Scientist: The surface this minibinder covers is an exposed strand edge, with neighboring loops and a short stretch of helix, on a bacterial JAB domain-containing protein.

The target sequence is: MRLADVRRFDVPAEIVTKTEDAVRGAGAEGYELFVLWTGVLSGEVFTVRTPHVPKQTSYRLEAGLCVRVDGDELHRLNRWLYEASEVLAVQVHTHPTEAYHSDTDNTYPMVTQVGGLSIVLPHFGAGGFTDPGVATYRLAPAGWQRLHDHAARRLVQVI

The starting binder is: NNRPKRPRTASKTIRIPLKGGKYAIVLIVVFFEDSGDPADVEKARKKLEKLIALLRAVIAAEQ

Backbone model:
Amino acid sequence: MRLADVRRFDVPAEIVTKTEDAVRGAGAEGYELFVLWTGVLSGEVFTVRTPHVPKQTSYRLEAGLCVRVDGDELHRLNRWLYEASEVLAVQVHTHPTEAYHSDTDNTYPMVTQVGGLSIVLPHFGAGGFTDPGVATYRLAPAGWQRLHDHAARRLVQVI
Amino acid sequence: NNRPKRPRTASKTIRIPLKGGKYAIVLIVVFFEDSGDPADVEKARKKLEKLIALLRAVIAAEQ
């Protein structure tokens, strides 16, 4: 079973709303936020079942922002995934202003499987997933590849 | 002013080793103003790498 074979990610509207609420809450305090989506693969469709807000610490820096997630929290998530028989397929995070489209290469992401997604919401997520500035990346063997907006809309379906 | 500046961010996710064989995943976001000149993006990337190097050094000193 491989995320690279997935042709559609189905995301329940409830999970979209919970994610939007979480990022807007952090954004109201001036912080970015990581949210993770886990679920199950059947055929060529990945169905998101569970949103996770991992324990994370947010910092203001001179020239930017920083969010830290310790490995112990990721280990806790891995145990949860094993017990639930779910796969981590999507990472969502926010930026304070417009998302910059070319800067996710050569990183150590939380989503590490080829075919997984990284979705970046601008403006601390205030406009949600329909904000025209949303950037969606899919992990390829060569690194993160930004999807054109049309391709992202076809790939990620709210159900 | 015929090339309006747009506030943008550049980001990177890194893994930073911690004491005892532990680690942290860190997302770093820097702000810059993009005038449409490619040099603005390159300057932002260099600023991001400098901040990453500083964060690694600070965390290493705390361990």
């Amino acid at each position: 079973m491989r995320l690279a074979d997935v042709r559609r990610f189905d995301v329940p509207a409830e999970i979209v709303t919970k994610t939007e609420d979480a990022v807007r809450g952090a954004g109201a305090e001036g912080y970015e936020l990581f949210v993770l989506w886990t679920g199950v693969l059947s055929g060529e469709v990945f169905t998101v079942r569970t949103p996770h807000v991992p324990k994370q610490t947010s910092y203001r820096l001179e020239a930017g922002l920083c969010v830290r997630v310790d490995g112990d929290e990721l280990h806790r998530l891995n145990r949860w995934l094993y017990e639930a028989s779910e796969v981590l397929a999507v990472q969502v995070h926010t930026h304070p202003t417009e998302a910059y489209h070319s800067d996710t290469d050569n990183t150590y992401p939380m989503v590490t499987q080829v075919g997984g997604l990284s979705i970046v919401l601008p403006h601390f997520g205030a406009g949600g997933f329909t904000d025209p500035g949303v950037a969606t990346y899919r992990l390829a063997p060569a690194g993160w590849q930004r999807l054109h907006d049309h391709a992202a809309r076809r790939l990620v379906q709210v159900i | 002013n015929n090339r309006p500046k747009r506030p943008r961010t550049a980001s990177k996710t890194i893994r930073i080793p911690l004491k005892g064989g532990k680690y942290a995943i860190v997302l770093i976001v820097v702000f810059f103003e993009d005038s449409g000149d490619p040099a603005d993006v390159e300057k932002a990337r260099k600023k991001l790498e400098k901040l990453i190097a500083l964060l690694r050094a600070v965390i290493a000193a705390e361990q």

How do they fit together?

Colleague: Every structure here, and whether each change helps or hurts, comes from computation, with no measurement to confirm it. The binder has two strands and a helix. Its second strand pairs with the target's edge, with backbone hydrogen bonds from binder Y23, I25, L27, V29 and F31 to target G71, V69, V67, L65 and A63, respectively. On the first strand, R8 forms a salt bridge with target E98, while T13 and R15 lie against target Y108. Helix residue L51 rests on target L61. Each step is compared with the parent, the best design so far.

Scientist: What happens with A10G in the first strand and I28R in the second?

Colleague: A large predicted loss. A10 only grazes target Y100, as I28 does target L65 and C66, and the variant cannot be placed reliably. Glycine may loosen the strand, or arginine may disturb nonpolar packing, but such light contacts don't settle it.

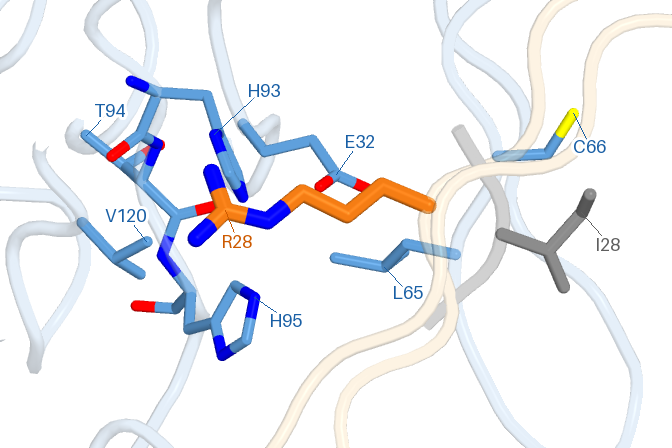
I28R overlaid on the parent's pose near target L65 and C66, with the old side chain gray, the new one orange and target residues blue. Here and below, any dashes link polar atoms that lie close in one sampled model; the text follows the consensus of the predictions, so the two can differ.

Scientist: And R6P with T13R, both on the first strand?

Colleague: The pair is expected to hurt. In the parent, R6 brushes target E98, while T13 packs against target Y108 and pairs with its backbone. No dependable pose emerges afterward. Proline's rigidity or arginine's bulk could be responsible.

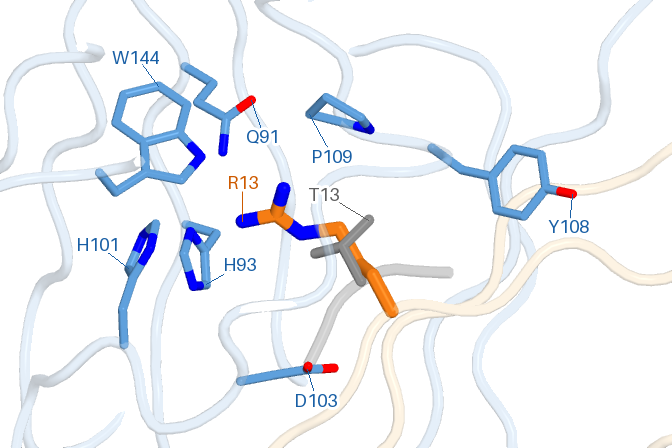
T13R among target H93, H101, D103 and Y108.

Scientist: How about R8E and I25T, one on each strand?

Colleague: They are computed to be strongly unfavorable, leaving the binding arrangement uncertain. Glutamate puts a negative charge where R8 pairs with target E98, and threonine brings a hydroxyl where I25 meets nonpolar target L74 and M110. Charge repulsion is plausible, though the effects aren't separated.

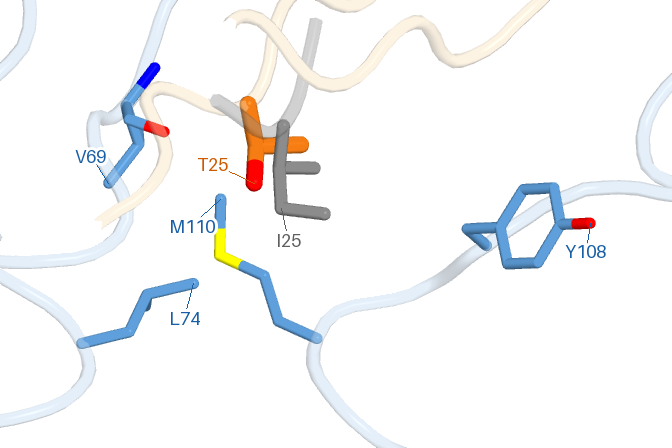
I25T superimposed on the parent's pose beside target V69, L74 and M110.

Scientist: What about K12M on the first strand with R45W on the helix?

Colleague: That variant underperforms badly in silico. K12 only skims target D105, N106 and T107, and R45 has no lasting target contact in this parent. With no trustworthy pose for the variant, the contacts leave the loss unexplained.

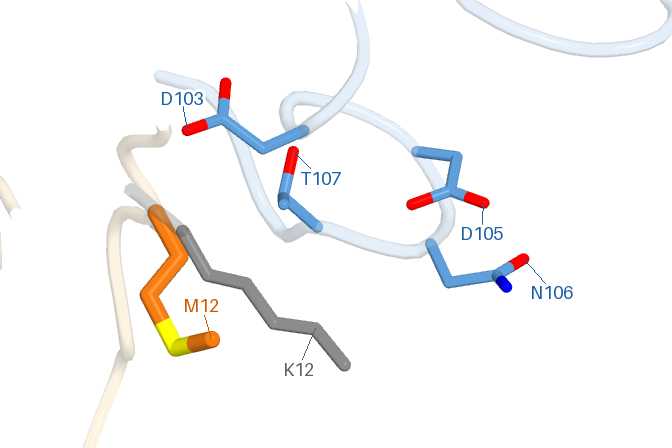
K12M laid over the parent's pose near target D105, N106 and T107.

Scientist: What do the strand replacements S11R and V29D do?

Colleague: They are predicted to diminish binding sharply, and the complex is unresolved. S11 lightly meets target H95 and T104, while V29 pairs with the backbone of target L65. Aspartate is a poor strand former and would sit near acidic target E32, while arginine may crowd its own site.

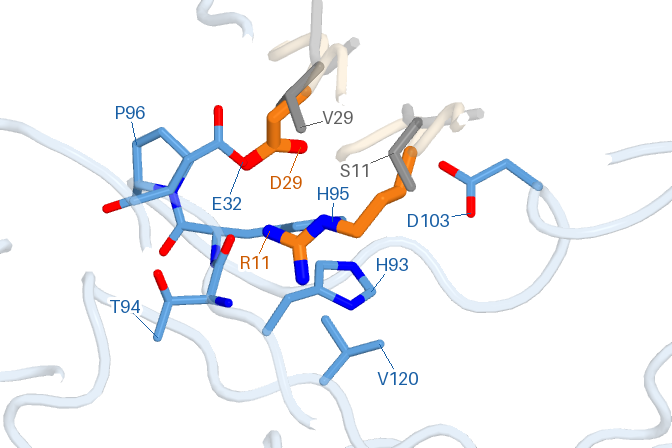
S11R and V29D overlaid on the parent's pose near target E32, H95 and P96.

Scientist: And T9M on the first strand with Y23H on the second?

Colleague: A predicted loss, with no reliable placement. T9 hydrogen bonds to target H95 and the backbone of target E98, and methionine lacks its hydroxyl. Histidine may also alter the packing Y23 has against target G71. Either could matter.

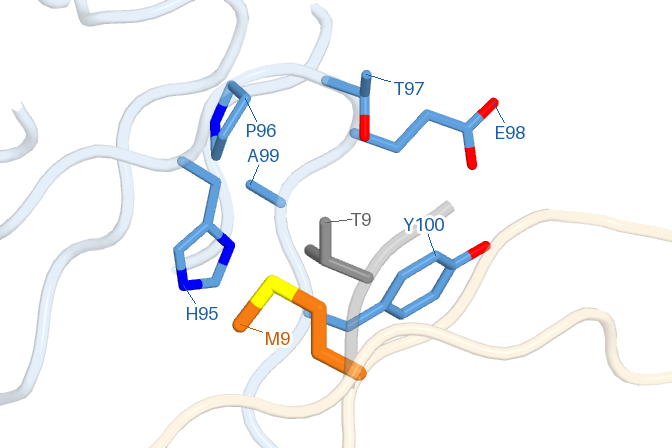
T9M beside the target stretch from H95 to Y100.

Scientist: What about I25V and L27M, both in the second strand?

Colleague: Predicted binding is essentially unchanged, so neither is kept. Both positions retain their backbone bonds. V25 still touches target L74 but no longer M110, and M27 lies against target F34 and H93 as leucine does. Similar nonpolar side chains seem tolerated here.

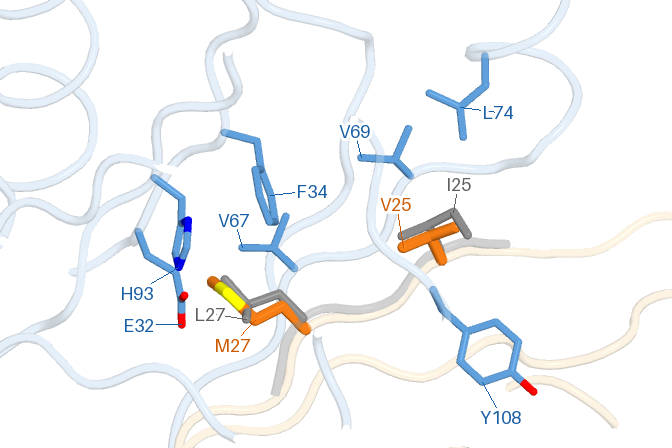
L27M and I25V with target F34, V67, V69, L74 and H93.

Scientist: On that same strand, how do A24Y and I28M fare?

Colleague: They are expected to hurt greatly. A24 sits against target R68 and D70, where a tyrosine ring may not fit, while I28 has little target contact and might instead support the binder's fold. The variant has no credible pose to check either idea against.

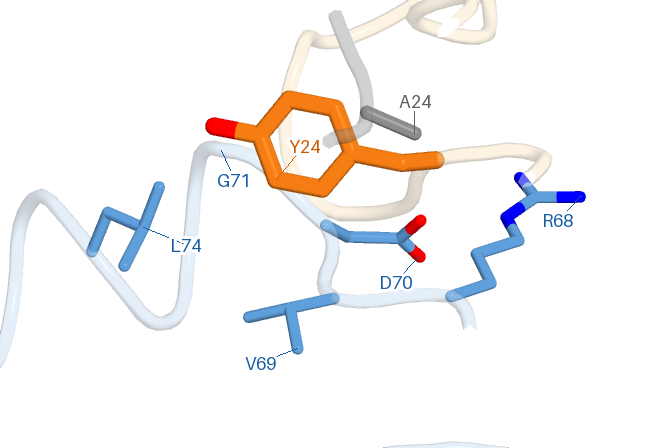
A24Y superimposed on the parent's pose near target R68 and D70.

Scientist: And I25M with I28E?

Colleague: A large predicted loss, again without a settled pose. Methionine keeps position 25 nonpolar near target L74 and M110, whereas glutamate adds charge near target L65 and C66. Every variant replacing binder I28 fares poorly, which suggests isoleucine matters, but each also carries another replacement.

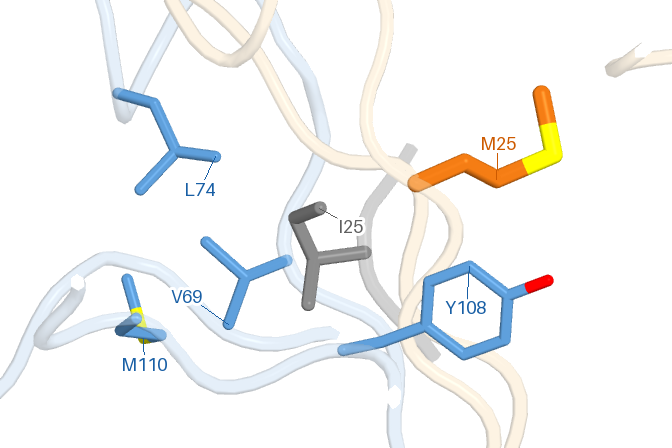
I25M with target V69, L74, Y108 and M110.

Scientist: What does L51Y do alone, on the helix?

Colleague: It is computed to be about neutral. Tyrosine keeps the contact with target L61 and adds packing on target A63 and a hydrogen bond to its backbone. Binder T9 and V29 also gain packing on target P96 and L65. Extra contacts need not mean a predicted gain, and the starting design remains the parent.

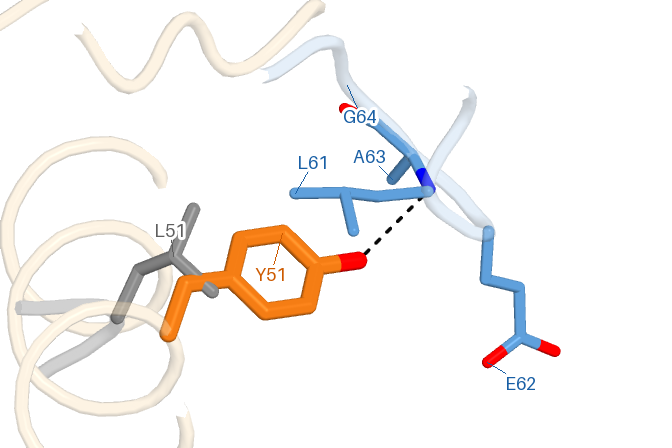
L51Y beside target L61, E62, A63 and G64.

Scientist: What about F31V, toward the end of the second strand?

Colleague: A large predicted gain, and this becomes the parent. F31 pairs with the backbone of target A63 and covers target A63, G64, L65 and P96. Valine gives up that bond and rests on target P96 and T97. Binder P7 now packs against target T97, and the backbones of R8 and T9 hydrogen bond to it, though T9 loses its bond to target H95. The smaller side chain may let the first strand settle against this loop.

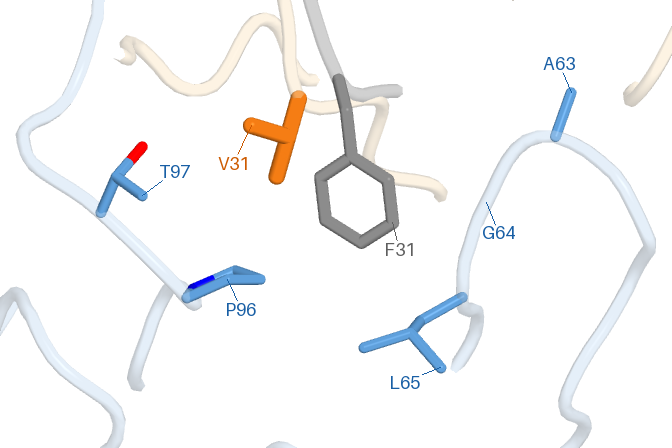
F31V with target A63, G64, L65, P96 and T97.

Scientist: How about F32I next door, with I59A on the helix?

Colleague: Together they are computed to be highly unfavorable. F32 lies against target Y100 and I59 grazes target R68, but neither new residue holds a target contact. Binder R8 and V31 also lose contacts with target T97, and V29 its packing on target L65. The aromatic ring may help seat this region, though its role isn't isolated.

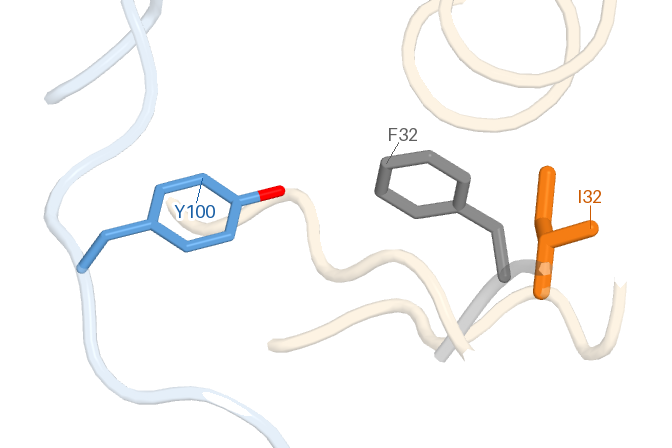
F32I beside target Y100.

Scientist: And R8L by itself?

Colleague: It underperforms by a wide margin in silico. Leucine keeps the packing on target Y100 and touches target E98, but the salt bridge to E98 and the backbone's bond to target T97 are gone. A hydrogen bond from binder T9 to the target E98 backbone apparently cannot compensate. As with R8E, this suggests the loop prefers arginine here.

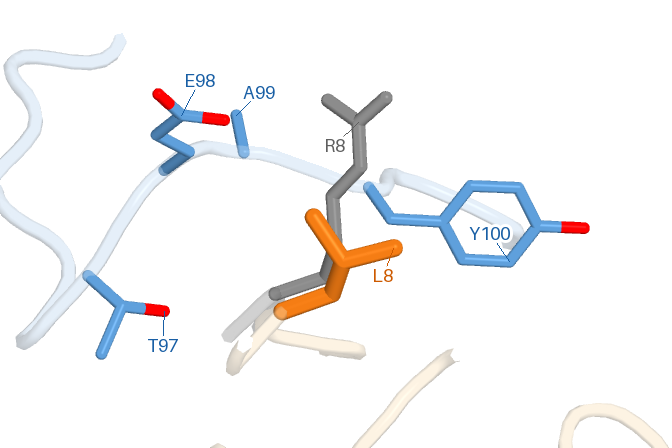
R8L with target T97, E98, A99 and Y100.

Scientist: What happens with R45Y on the helix?

Colleague: It is predicted to diminish binding greatly. In this parent, R45 forms a salt bridge with target D103, which tyrosine cannot make, and the variant has no convincing pose. The bridge may be only part of the reason, since the R45W variant also suffers when its parent lacks that contact.

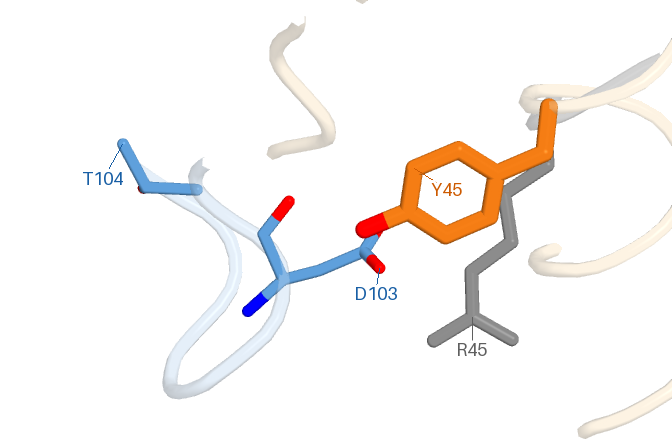
R45Y laid over the parent's pose near target D103 and T104.

Scientist: What about R15V and I25V, one per strand?

Colleague: There is no appreciable predicted change, and the parent stays. V15 only brushes target Y108, where arginine packs against it. V25 keeps the backbone bond to target V69 and picks up target M110. The effects may be small, or may cancel.

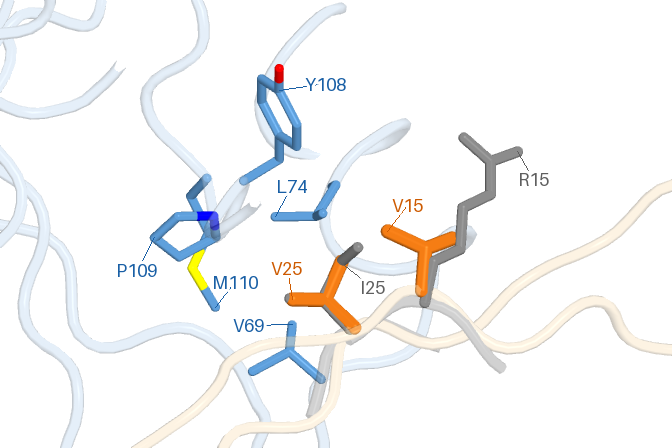
I25V and R15V with target V69, Y108 and M110.

Scientist: And V29S on the second strand with L51A on the helix?

Colleague: This pair outperforms the parent in silico and is carried forward. Serine keeps the backbone bond to target L65 and trades valine's packing on target E32, L65 and P96 for a hydrogen bond to E32, a natural partner for a hydroxyl. Alanine keeps target A63 but releases target L61, which binder L55 now touches. Binder T13 also gains packing on target Y108. Neither replacement can take the credit alone.

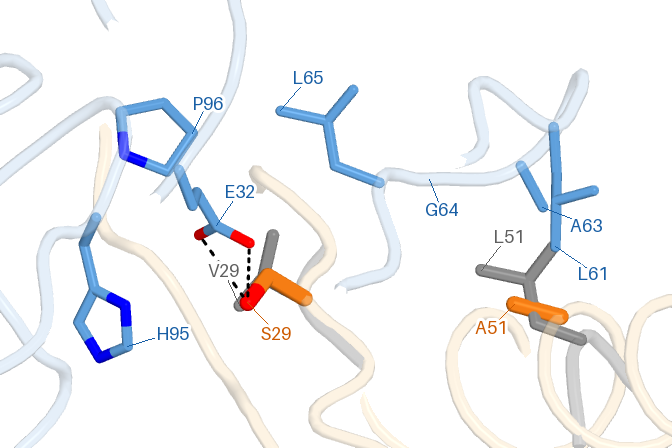
V29S and L51A with target E32, L61, A63 and L65.

Scientist: What do L54Q and L55I do, further along the helix?

Colleague: They are predicted to boost binding, giving a new parent. L54 has no stable target contact, whereas glutamine lies against target L61 and hydrogen bonds to target E62 and the A63 backbone. I55 retains leucine's contacts with target Y59, L61 and C66. Binder K50 gains a salt bridge to target E62 and packing on A63, while binder T13 loses a bond to target T107. The new polar contacts plausibly help, though the replacements come together.

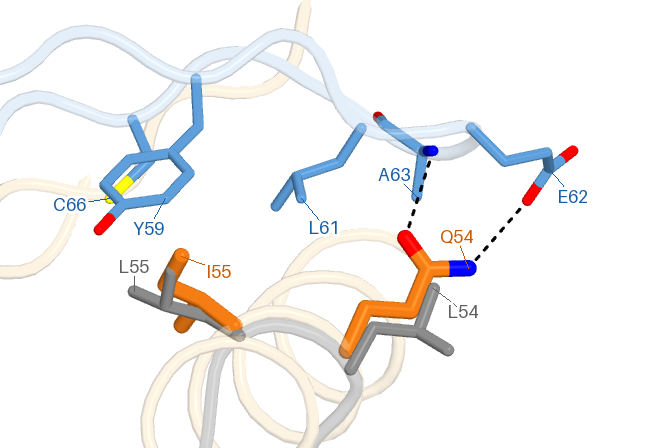
L55I and L54Q with target Y59, L61, E62, A63 and C66.

Scientist: How about I25A on the strand and V41L on the helix?

Colleague: The result is about level in silico, so neither is adopted. A25 loses isoleucine's packing on target Y108 but keeps the backbone bond to target V69, and L41 touches target Y100 as valine does. Binder K12 and Q54 gain contacts with target D105 and the E62 backbone, while A24 loses target D70. Position 25 seems to contribute mainly through its backbone.

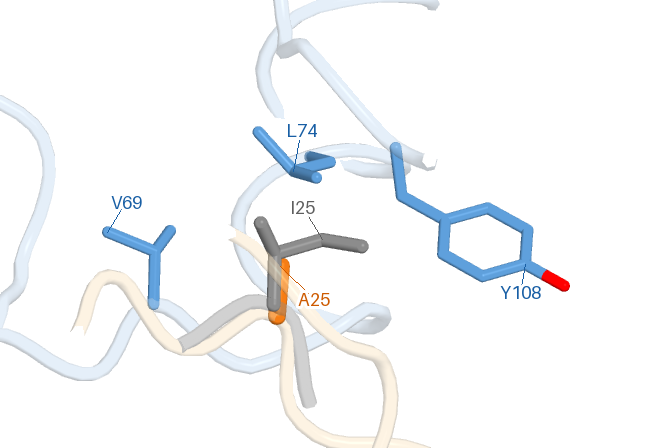
I25A with target V69, L74 and Y108.

Scientist: And L27M with S29F on the second strand?

Colleague: They are expected to hurt. M27 preserves leucine's contacts. F29 stays paired with target L65 and packs against target E32, H93 and H95, but the hydrogen bond to E32 disappears, as does binder S11's bond to target H95. Since L27M appears in an earlier neutral pair, phenylalanine in this polar site is the likelier cause, though that is an inference.

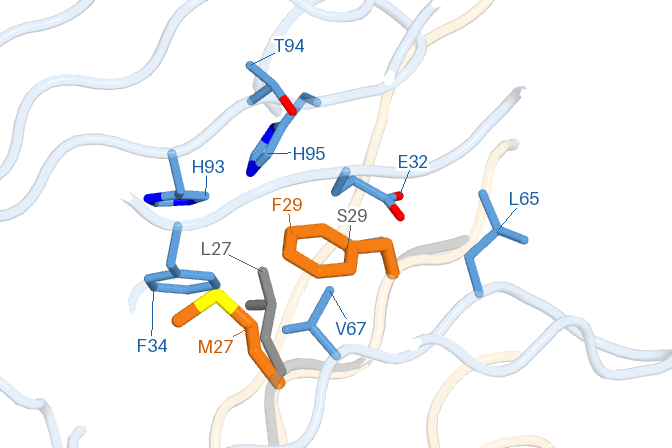
L27M and S29F with target E32, F34, H93 and H95.

Scientist: Which design comes out best overall?

Colleague: The one carrying V29S, F31V, L51A, L54Q and L55I. It shows a large predicted gain over the start, with a confidently modelled interface.

Its sequence is: NNRPKRPRTASKTIRIPLKGGKYAIVLISVVFEDSGDPADVEKARKKLEKAIAQIRAVIAAEQ

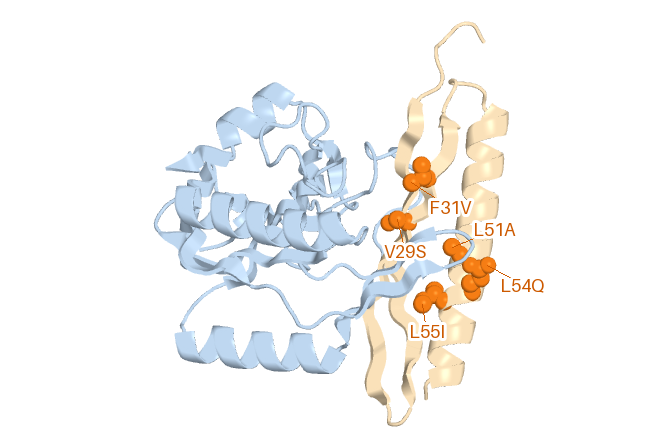
The whole final complex, with the target pale blue, the binder pale orange and side chains that differ from the start as orange spheres.

Scientist: So what does this target want from a binder?

Colleague: The predictions favor a strand paired with the target's edge through binder positions 23, 25, 27 and 29. Position 25 tolerates smaller nonpolar residues, and 27 suits leucine or probably methionine against target F34 and H93. They favor a small hydrogen bond donor at 29, facing target E32, and compact valine at 31 against target P96 and T97, the clearest single predicted gain.

Along the target loop from H95 to Y100, they favor keeping binder R8, T9 and aromatic F32, although in the final model R6 supplies the salt bridge to target E98. On the helix, they favor arginine at 45, alanine at 51 in company with S29, polar K50 and Q54 toward target E62, and a nonpolar residue at 55 against target Y59, L61 and C66.

They argue most directly against phenylalanine at 31, leucine at 8 and tyrosine at 45. With less certainty, because the evidence comes from paired replacements, they also disfavor bulk at 24, an acidic or aromatic residue at 29, and replacing I28.